# A nanobody against an Asgard ArsR family regulator

A glutamate stands out from one helix of this target, with a lysine beside it and nonpolar side chains nearby. The protein is an ArsR family transcriptional regulator from the Asgard group, possibly just one domain of it, and the binder is a 123-residue nanobody. All structures and effects described here come from computation, and none has been measured.

Target sequence: MNKNGTWKVTPLKSCILAILEKRGGVIIENDLENSLRDMYGDFSESELNKALMTLENQGLVHVGWISKTKRRIQAMTKDMHFLAVGED

Starting nanobody: QVQLQESGGGLVQAGGSLRLSCTTSGLTFRIVEMSWFRQAPGEEREFVGAIIPSYNFTDYADSVKGRFTISRDNAKNTFYLQMNSLKTEDTAVYYCAALDSSSSRFSLKDGYWGQGTQVTVSS

Computed backbone of the complex, before any changes:
């Protein structure tokens, strides 16, 4: 009958890649999470970790640590030119 | 003003195939994501599949994996949804949606949507 009014969204993996594309291929974890809340909605840390692991296993991203608590997510496209300056 | 137009819907018997098109016009920035959604009567709009052209990445809902394929034409203004091995459960209005590179926001609620094309699969 009446369904929840929540709009179904694209999968979390697709949202991560779209955000990376708009951010020039690099994003720190806090900014990714904020953008995902806007684009995707609620998600658990487990869901985010699984999505990132899947994308990294597919060779599409690299997940590195910039501190003990912050990750940096970087696109791994064939034609990707990494920006050294100005990208979050 | 960007507009999306779906076409190719119709009536088809179960096991058959259809190819939907999503044509964009008024586009001034590159497409970051093109997605297909569908909505059956009384149901929420559900994700079908997406393409992220910069990564040559496609993803699909589990219910359509192996049967549906998203592609784009070389002109980059038309995307396709090839639907094979159709089931009665695939009956729905199908929508294309796009997110371009110009916006600082990433929500498809703020993206561009077509008006939909009906697909009806009879047994």
């Amino acid at each position: 009958m009446n369904k929840n009014g929540t709009w179904k969204v694209t999968p979390l993996k697709s949202c991560i890649l779209a955000i990376l594309e708009k951010r020039g291929g690099v994003i720190i974890e806090n900014d990714l999470e904020n953008s995902l809340r806007d684009m995707y909605g609620d998600f658990s840390e487990s869901e985010l970790n699984k999505a990132l692991m899947t994308l990294e296993n597919q060779g599409l991203v690299h997940v590195g640590w910039i501190s003990k608590t912050k990750r940096r997510i970087q696109a791994m496209t064939k034609d990707m030119h990494f920006l050294a300056v100005g990208e979050d | 003003q960007v507009q999306l137009q779906e076409s190719g819907g119709g009536l088809v018997q179960a096991g058959g195939s259809l190819r939907l098109s999503c044509t964009t016009s008024g586009l001034t920035f590159r497409i970051v994501e093109m997605s297909w959604f569908r909505q059956a009567p009384g149901e929420e709009r559900e994700f079908v599949g997406a393409i992220i052209p910069s990564y040559n990445f496609t993803d699909y809902a589990d219910s359509v994996k192996g049967r549906f394929t998203i592609s784009r034409d070389n002109a980059k203004n038309t995307f396709y949804l090839q639907m094979n091995s159709l089931k009665t459960e695939d009956t729905a209005v199908y929508y294309c949606a796009a997110l371009d590179s110009s916006s600082s926001r990433f929500s498809l609620k703020d993206g561009y949507w077509g008006q939909g094309t009906q697909v009806t699969v009879s047994s």

Residues are numbered sequentially along each chain, without an antibody numbering scheme. Every mutation is in the nanobody, and each mutant is compared with the reference, the best design so far, which is initially the starting nanobody.

## A50L

What happens when Ala50 in CDR2 becomes leucine? The mutation is predicted to be damaging. Ala50 has no stable contact with the target, and the mutant cannot be placed reliably. Leucine may crowd a spot with little spare room, though no contacts are available to confirm this.

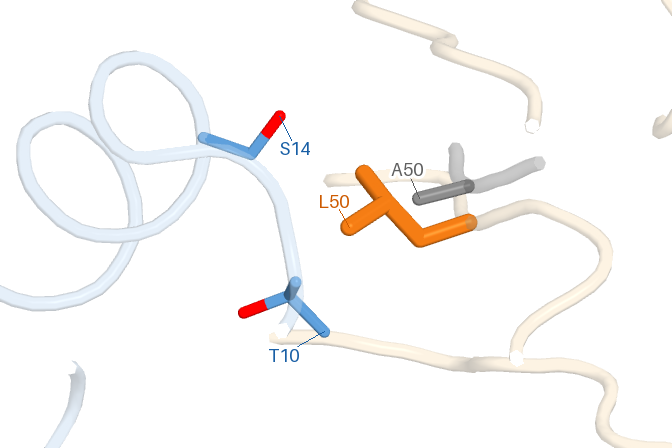
A50L is shown with target Thr10 and Ser14; in the close-ups, the old side chain is gray, the new one orange and target residues blue. These views use one predicted model apiece and draw its polar contacts as dashes; the text counts only contacts that most of the models share.

## F106Y

How does a hydroxyl on Phe106 in CDR3 affect the design? It is predicted to be tolerated, and the reference stays. Phenylalanine rests against target Ile19, Lys22 and Met39, whereas tyrosine keeps only Lys22. The lost nonpolar contacts apparently contribute little.

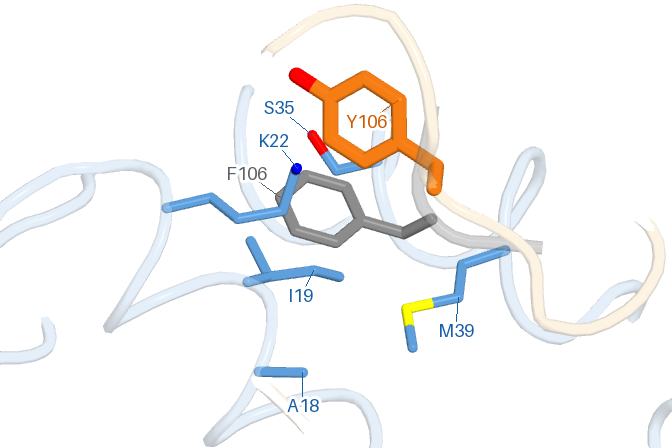
F106Y is shown with target Ala18, Ile19, Lys22, Ser35 and Met39.

## S54D

What does aspartate do in place of Ser54 in CDR2? Predicted affinity decreases. The serine hydrogen-bonds to target Glu21, while the mutant has no dependable binding position. A likely reason is that aspartate replaces a hydrogen-bond donor with a negative charge next to another carboxylate.

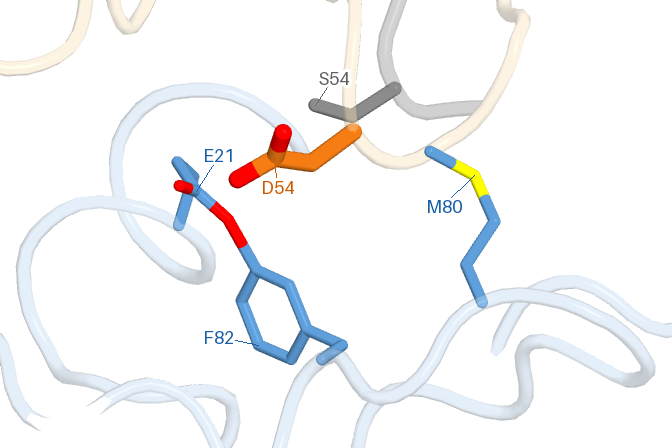
S54D is shown with target Glu21, Met80 and Phe82.

## S54T

And threonine at the same position? Predicted affinity holds steady, so serine remains. Thr54 preserves the hydrogen bond to target Glu21 and also leans against it, consistent with a small hydroxyl side chain suiting this spot. Elsewhere, binder Glu33 loses its hydrogen bond to target Thr10, and binder Phe37 leaves target Val9.

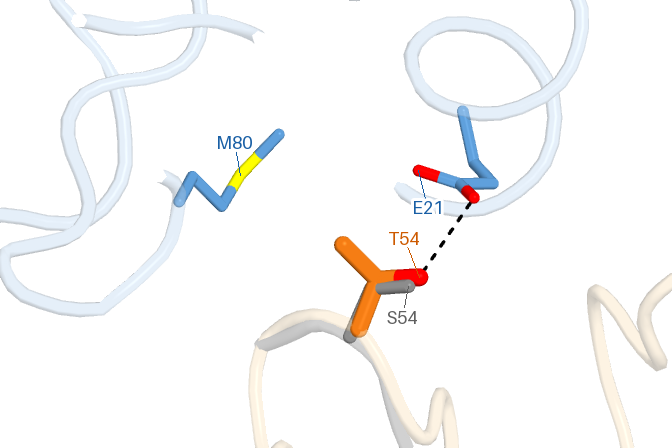
S54T is shown with target Glu21 and Met80.

## E33N

How does the design fare with asparagine replacing Glu33 in CDR1? This is predicted to diminish binding. Glutamate hydrogen-bonds to target Thr10, but with asparagine the placement of the nanobody becomes uncertain. The shorter, polar side chain may give up that contact and offer nothing useful in exchange.

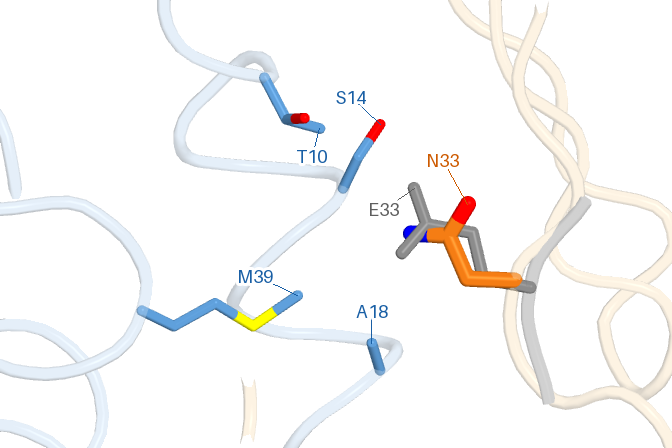
E33N is shown with target Thr10, Ser14, Ala18 and Met39.

## I52T/S104D

What follows when Ile52 in CDR2 becomes threonine and Ser104 in CDR3 becomes aspartate? The pair is predicted to boost binding greatly, and this mutant becomes the reference. Ile52 touches target Leu17 and Ala18, while Thr52 touches Ser14 and Leu17. Position 104 has no lasting target contact before or after.

Binder Ser54 gains a backbone hydrogen bond with target Thr77 and contact with Phe82. Binder Phe37 moves from target Val9 to Lys8, and binder Phe57 loses target Ser14. The loops may settle into a better fit, but this comparison cannot credit either mutation alone.

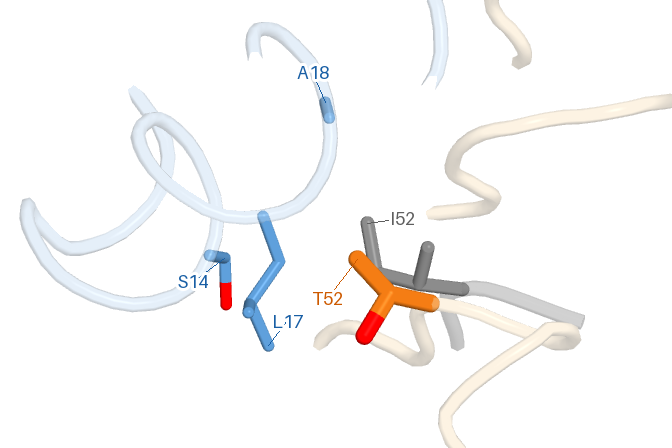
I52T is shown with target Ser14, Leu17 and Ala18.

## S54Y

What is the effect of tyrosine at CDR2 position 54? It is predicted to be damaging. Ser54 hydrogen-bonds with target Glu21 and, through backbone, Thr77, and it touches Phe82. Tyrosine merely lies against Glu21 and Thr77. Binder Tyr55 also loses its hydrogen bond to the backbone of target Leu17, and binder Phe106 loses target Ile19. The large ring probably holds its hydroxyl too far out to stand in for serine's.

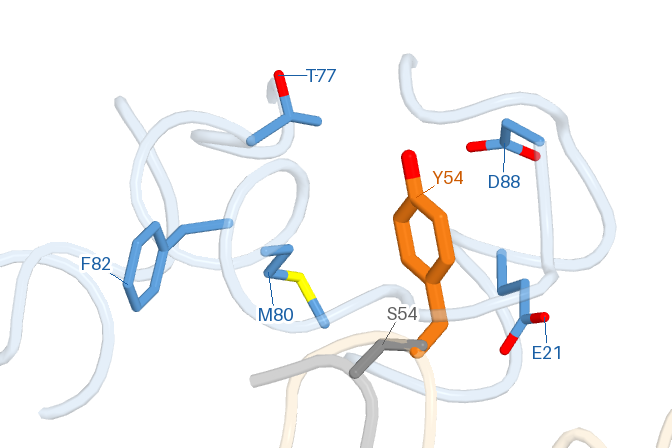
S54Y is shown with target Glu21, Thr77, Met80, Phe82 and Asp88.

## Y55F

What happens when Tyr55 in CDR2 loses its hydroxyl? Predicted affinity increases, and Phe55 is carried into the new reference. Tyrosine hydrogen-bonds to the backbone of target Leu17 and nestles among Leu17, Leu60, Ala75 and Phe82. Phenylalanine gives up the bond and trades Phe82 for Thr77, keeping the rest. In this largely nonpolar pocket, the hydrogen bond may not repay the cost of removing the hydroxyl from water.

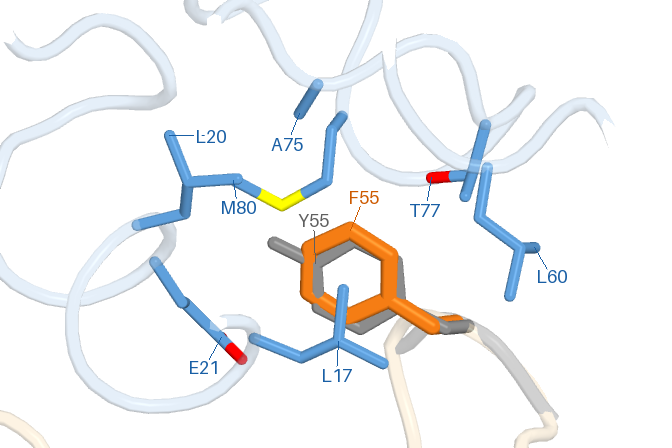
Y55F is shown with target Leu17, Leu20, Glu21, Leu60, Ala75, Thr77 and Met80.

## T52I

What comes of returning CDR2 position 52 to isoleucine? The reversal is predicted to be tolerated, and the reference keeps threonine. Both side chains touch target Ser14 and Leu17, and binder Phe55 now also reaches target Leu20. Either branched residue seems to fit. This hints that S104D matters in the earlier double mutant, although it is never tested alone and position 55 has since changed.

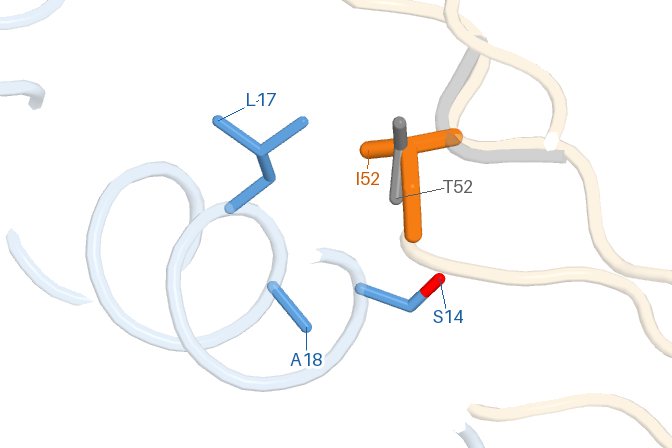
T52I is shown with target Ser14, Leu17 and Ala18.

## P53R

How does arginine fare in place of Pro53 in CDR2? Predicted affinity decreases sharply. Proline makes no consistent target contact, yet the mutant has no trustworthy placement. Contacts do not explain this result. Proline's rigid backbone may shape the loop that presents binder Ser54 and Phe55, or arginine may simply not fit.

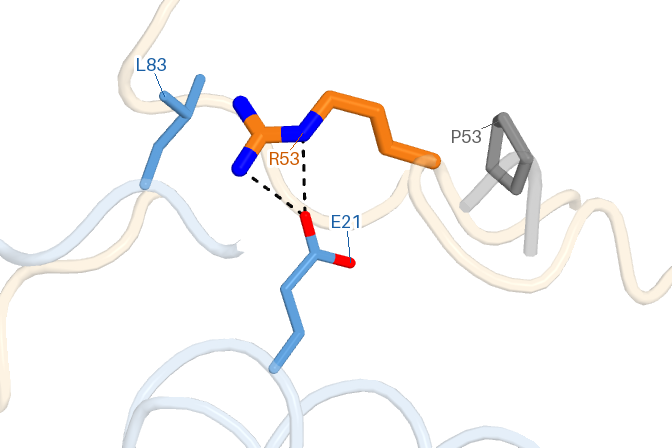
P53R is shown with target Glu21 and Leu83.

## S54R/S107K

What do arginine at CDR2 position 54 and lysine at CDR3 position 107 do together? They are predicted to be severely damaging. The binder shifts, and Ser54's hydrogen bonds with target Glu21 and Thr77 give way to Arg54 lying against Glu21 with a backbone hydrogen bond. Lys107 touches target Asp38, where serine had no regular partner.

Binder Thr52 gains contact and a hydrogen bond with target Glu21, but binder Arg30 loses its salt bridge there. Binder Glu33 leaves target Thr10 for Ala18. Neither new positive charge forms a salt bridge, and the blame cannot be divided between them.

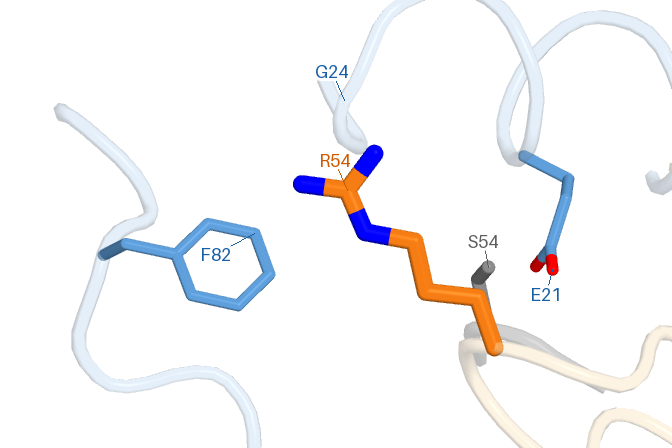
S54R is shown with target Glu21, Gly24 and Phe82, with the old binder overlaid on the new pose.

## R30L

What happens if Arg30 in CDR1 becomes leucine? The change is predicted to diminish binding. Arginine forms a salt bridge with target Glu21, whereas leucine only grazes Glu21 and His81. Binder Phe55 gains contact with target Leu20, but that apparently cannot replace the charge pairing.

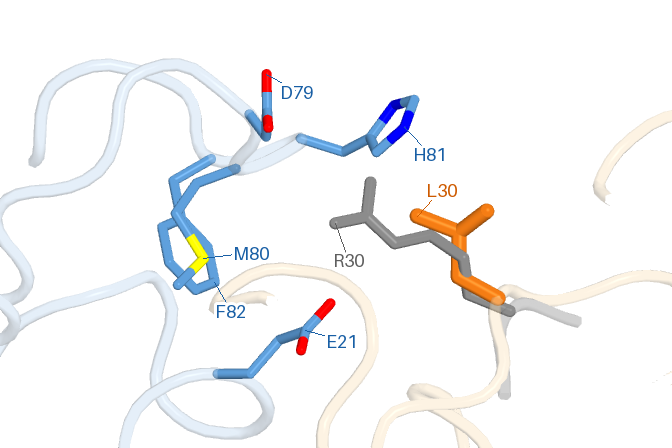
R30L is shown with target Glu21, Asp79, Met80, His81 and Phe82.

## D100L

How does leucine compare with Asp100 in CDR3? Predicted affinity is essentially unchanged, so aspartate stays. Both residues make a backbone hydrogen bond with target Lys22, which probably explains why the side chain matters little. Binder Arg45 loses contact with target Trp7 at no evident cost.

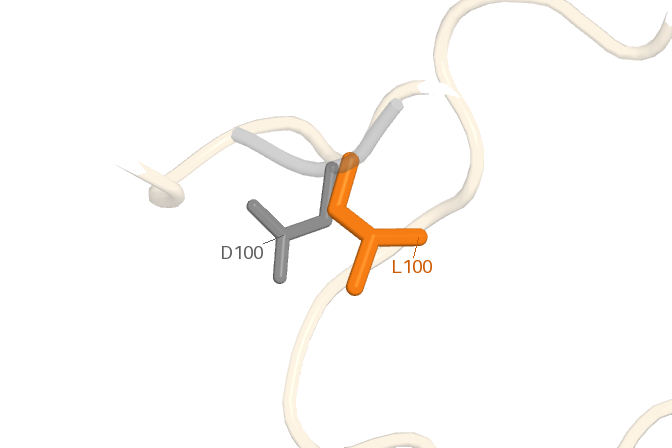
D100L is shown, with no target residue close enough to be drawn.

## F106G

What follows from removing the side chain of Phe106 in CDR3? Glycine is predicted to be tolerated, leaving the reference as it is. The ring's contacts with target Ile19, Lys22 and Met39 shrink to a faint brush with Met39. Together with the tyrosine mutant, this suggests that the ring touches the target without adding much.

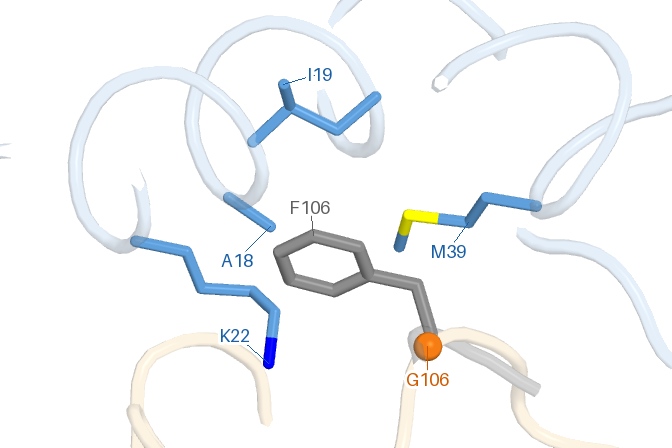
F106G is shown with target Ala18, Ile19, Lys22 and Met39.

## E33L

What does leucine do in place of Glu33 in CDR1? It is predicted to be advantageous, and it enters the reference. Glutamate touches and hydrogen-bonds to target Thr10, while leucine spans Thr10 and Ala18. Binder Ser35 takes over hydrogen bonding to Thr10, though binder Ser54 loses its backbone bond with target Thr77. Leucine probably supplies nonpolar contact that asparagine cannot, while sparing the cost of burying a charge.

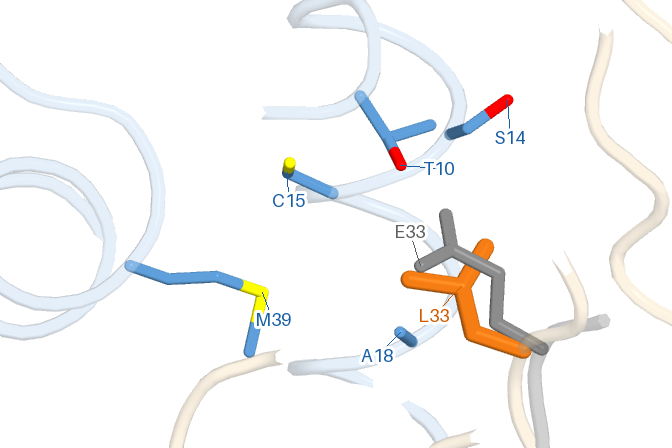
E33L is shown with target Thr10, Ser14, Cys15, Ala18 and Met39.

## L99S/S101L

What happens when Leu99 becomes serine and Ser101 becomes leucine, both in CDR3? Predicted affinity decreases. Position 99 loses its light touch on target Lys22 and Met39, while position 101 goes from skimming Lys22 to resting against it.

The binder shifts, with its Thr52 touching target Glu21 and its Ser54 and Phe55 gaining backbone hydrogen bonds with that residue. However, binder Arg30 loses its salt bridge to Glu21, and binder Leu33 and Ser35 lose target Thr10. These losses plausibly outweigh the gains, though either mutation could be responsible.

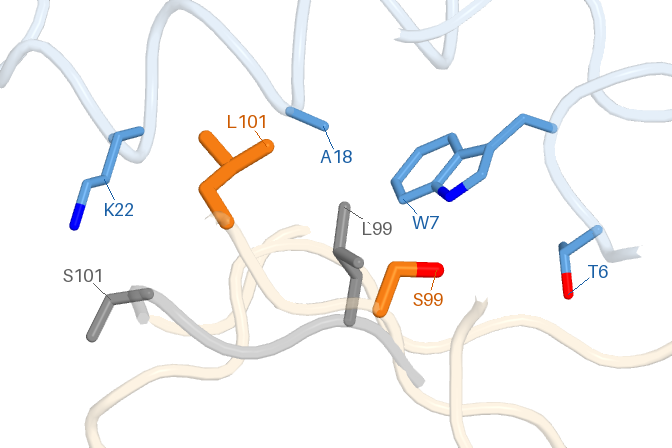
L99S/S101L is shown with target Thr6, Trp7, Ala18 and Lys22, with the old binder overlaid on the new pose.

## The resulting design

The best design overall carries E33L/I52T/Y55F/S104D. It is predicted to bind far better than the starting nanobody, and its interface is modelled with confidence.

Final nanobody: QVQLQESGGGLVQAGGSLRLSCTTSGLTFRIVLMSWFRQAPGEEREFVGAITPSFNFTDYADSVKGRFTISRDNAKNTFYLQMNSLKTEDTAVYYCAALDSSSDRFSLKDGYWGQGTQVTVSS

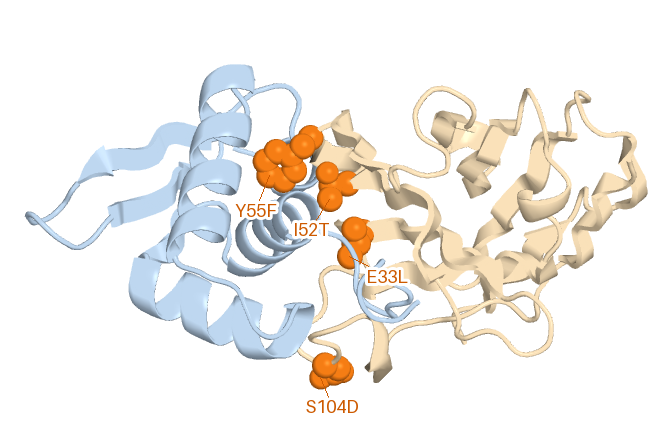
The whole final complex is shown with the target pale blue, the binder pale orange and the side chains that differ from the start as orange spheres.

## What this target wants from a binder

Around target Glu21, the predictions favor a positive partner at binder position 30 and a small hydroxyl side chain, serine or threonine, at 54. Beside target Leu17, Leu60 and Ala75, they favor phenylalanine over tyrosine at 55. Over target Thr10 and Ala18, they favor leucine at 33, with binder Ser35 providing the hydrogen bond.

Binder Phe57 on target Leu17 and Leu60, Phe47 on target Thr10 and Pro11, and Asp59 paired with target Lys13 also support the modelled interface, but are untested. CDR3 holds target Lys22 largely through backbone hydrogen bonds, and positions 100 and 106 accept quite different side chains. Position 52 takes threonine or isoleucine, and Asp104 is worth retaining although its role is unresolved.

The predictions disfavor leucine at 30 or 50, asparagine at 33, arginine at 53, and aspartate or tyrosine at 54. They also disfavor S54R/S107K and L99S/S101L, which both shift the binder and break its Arg30 salt bridge and its hold on target Thr10.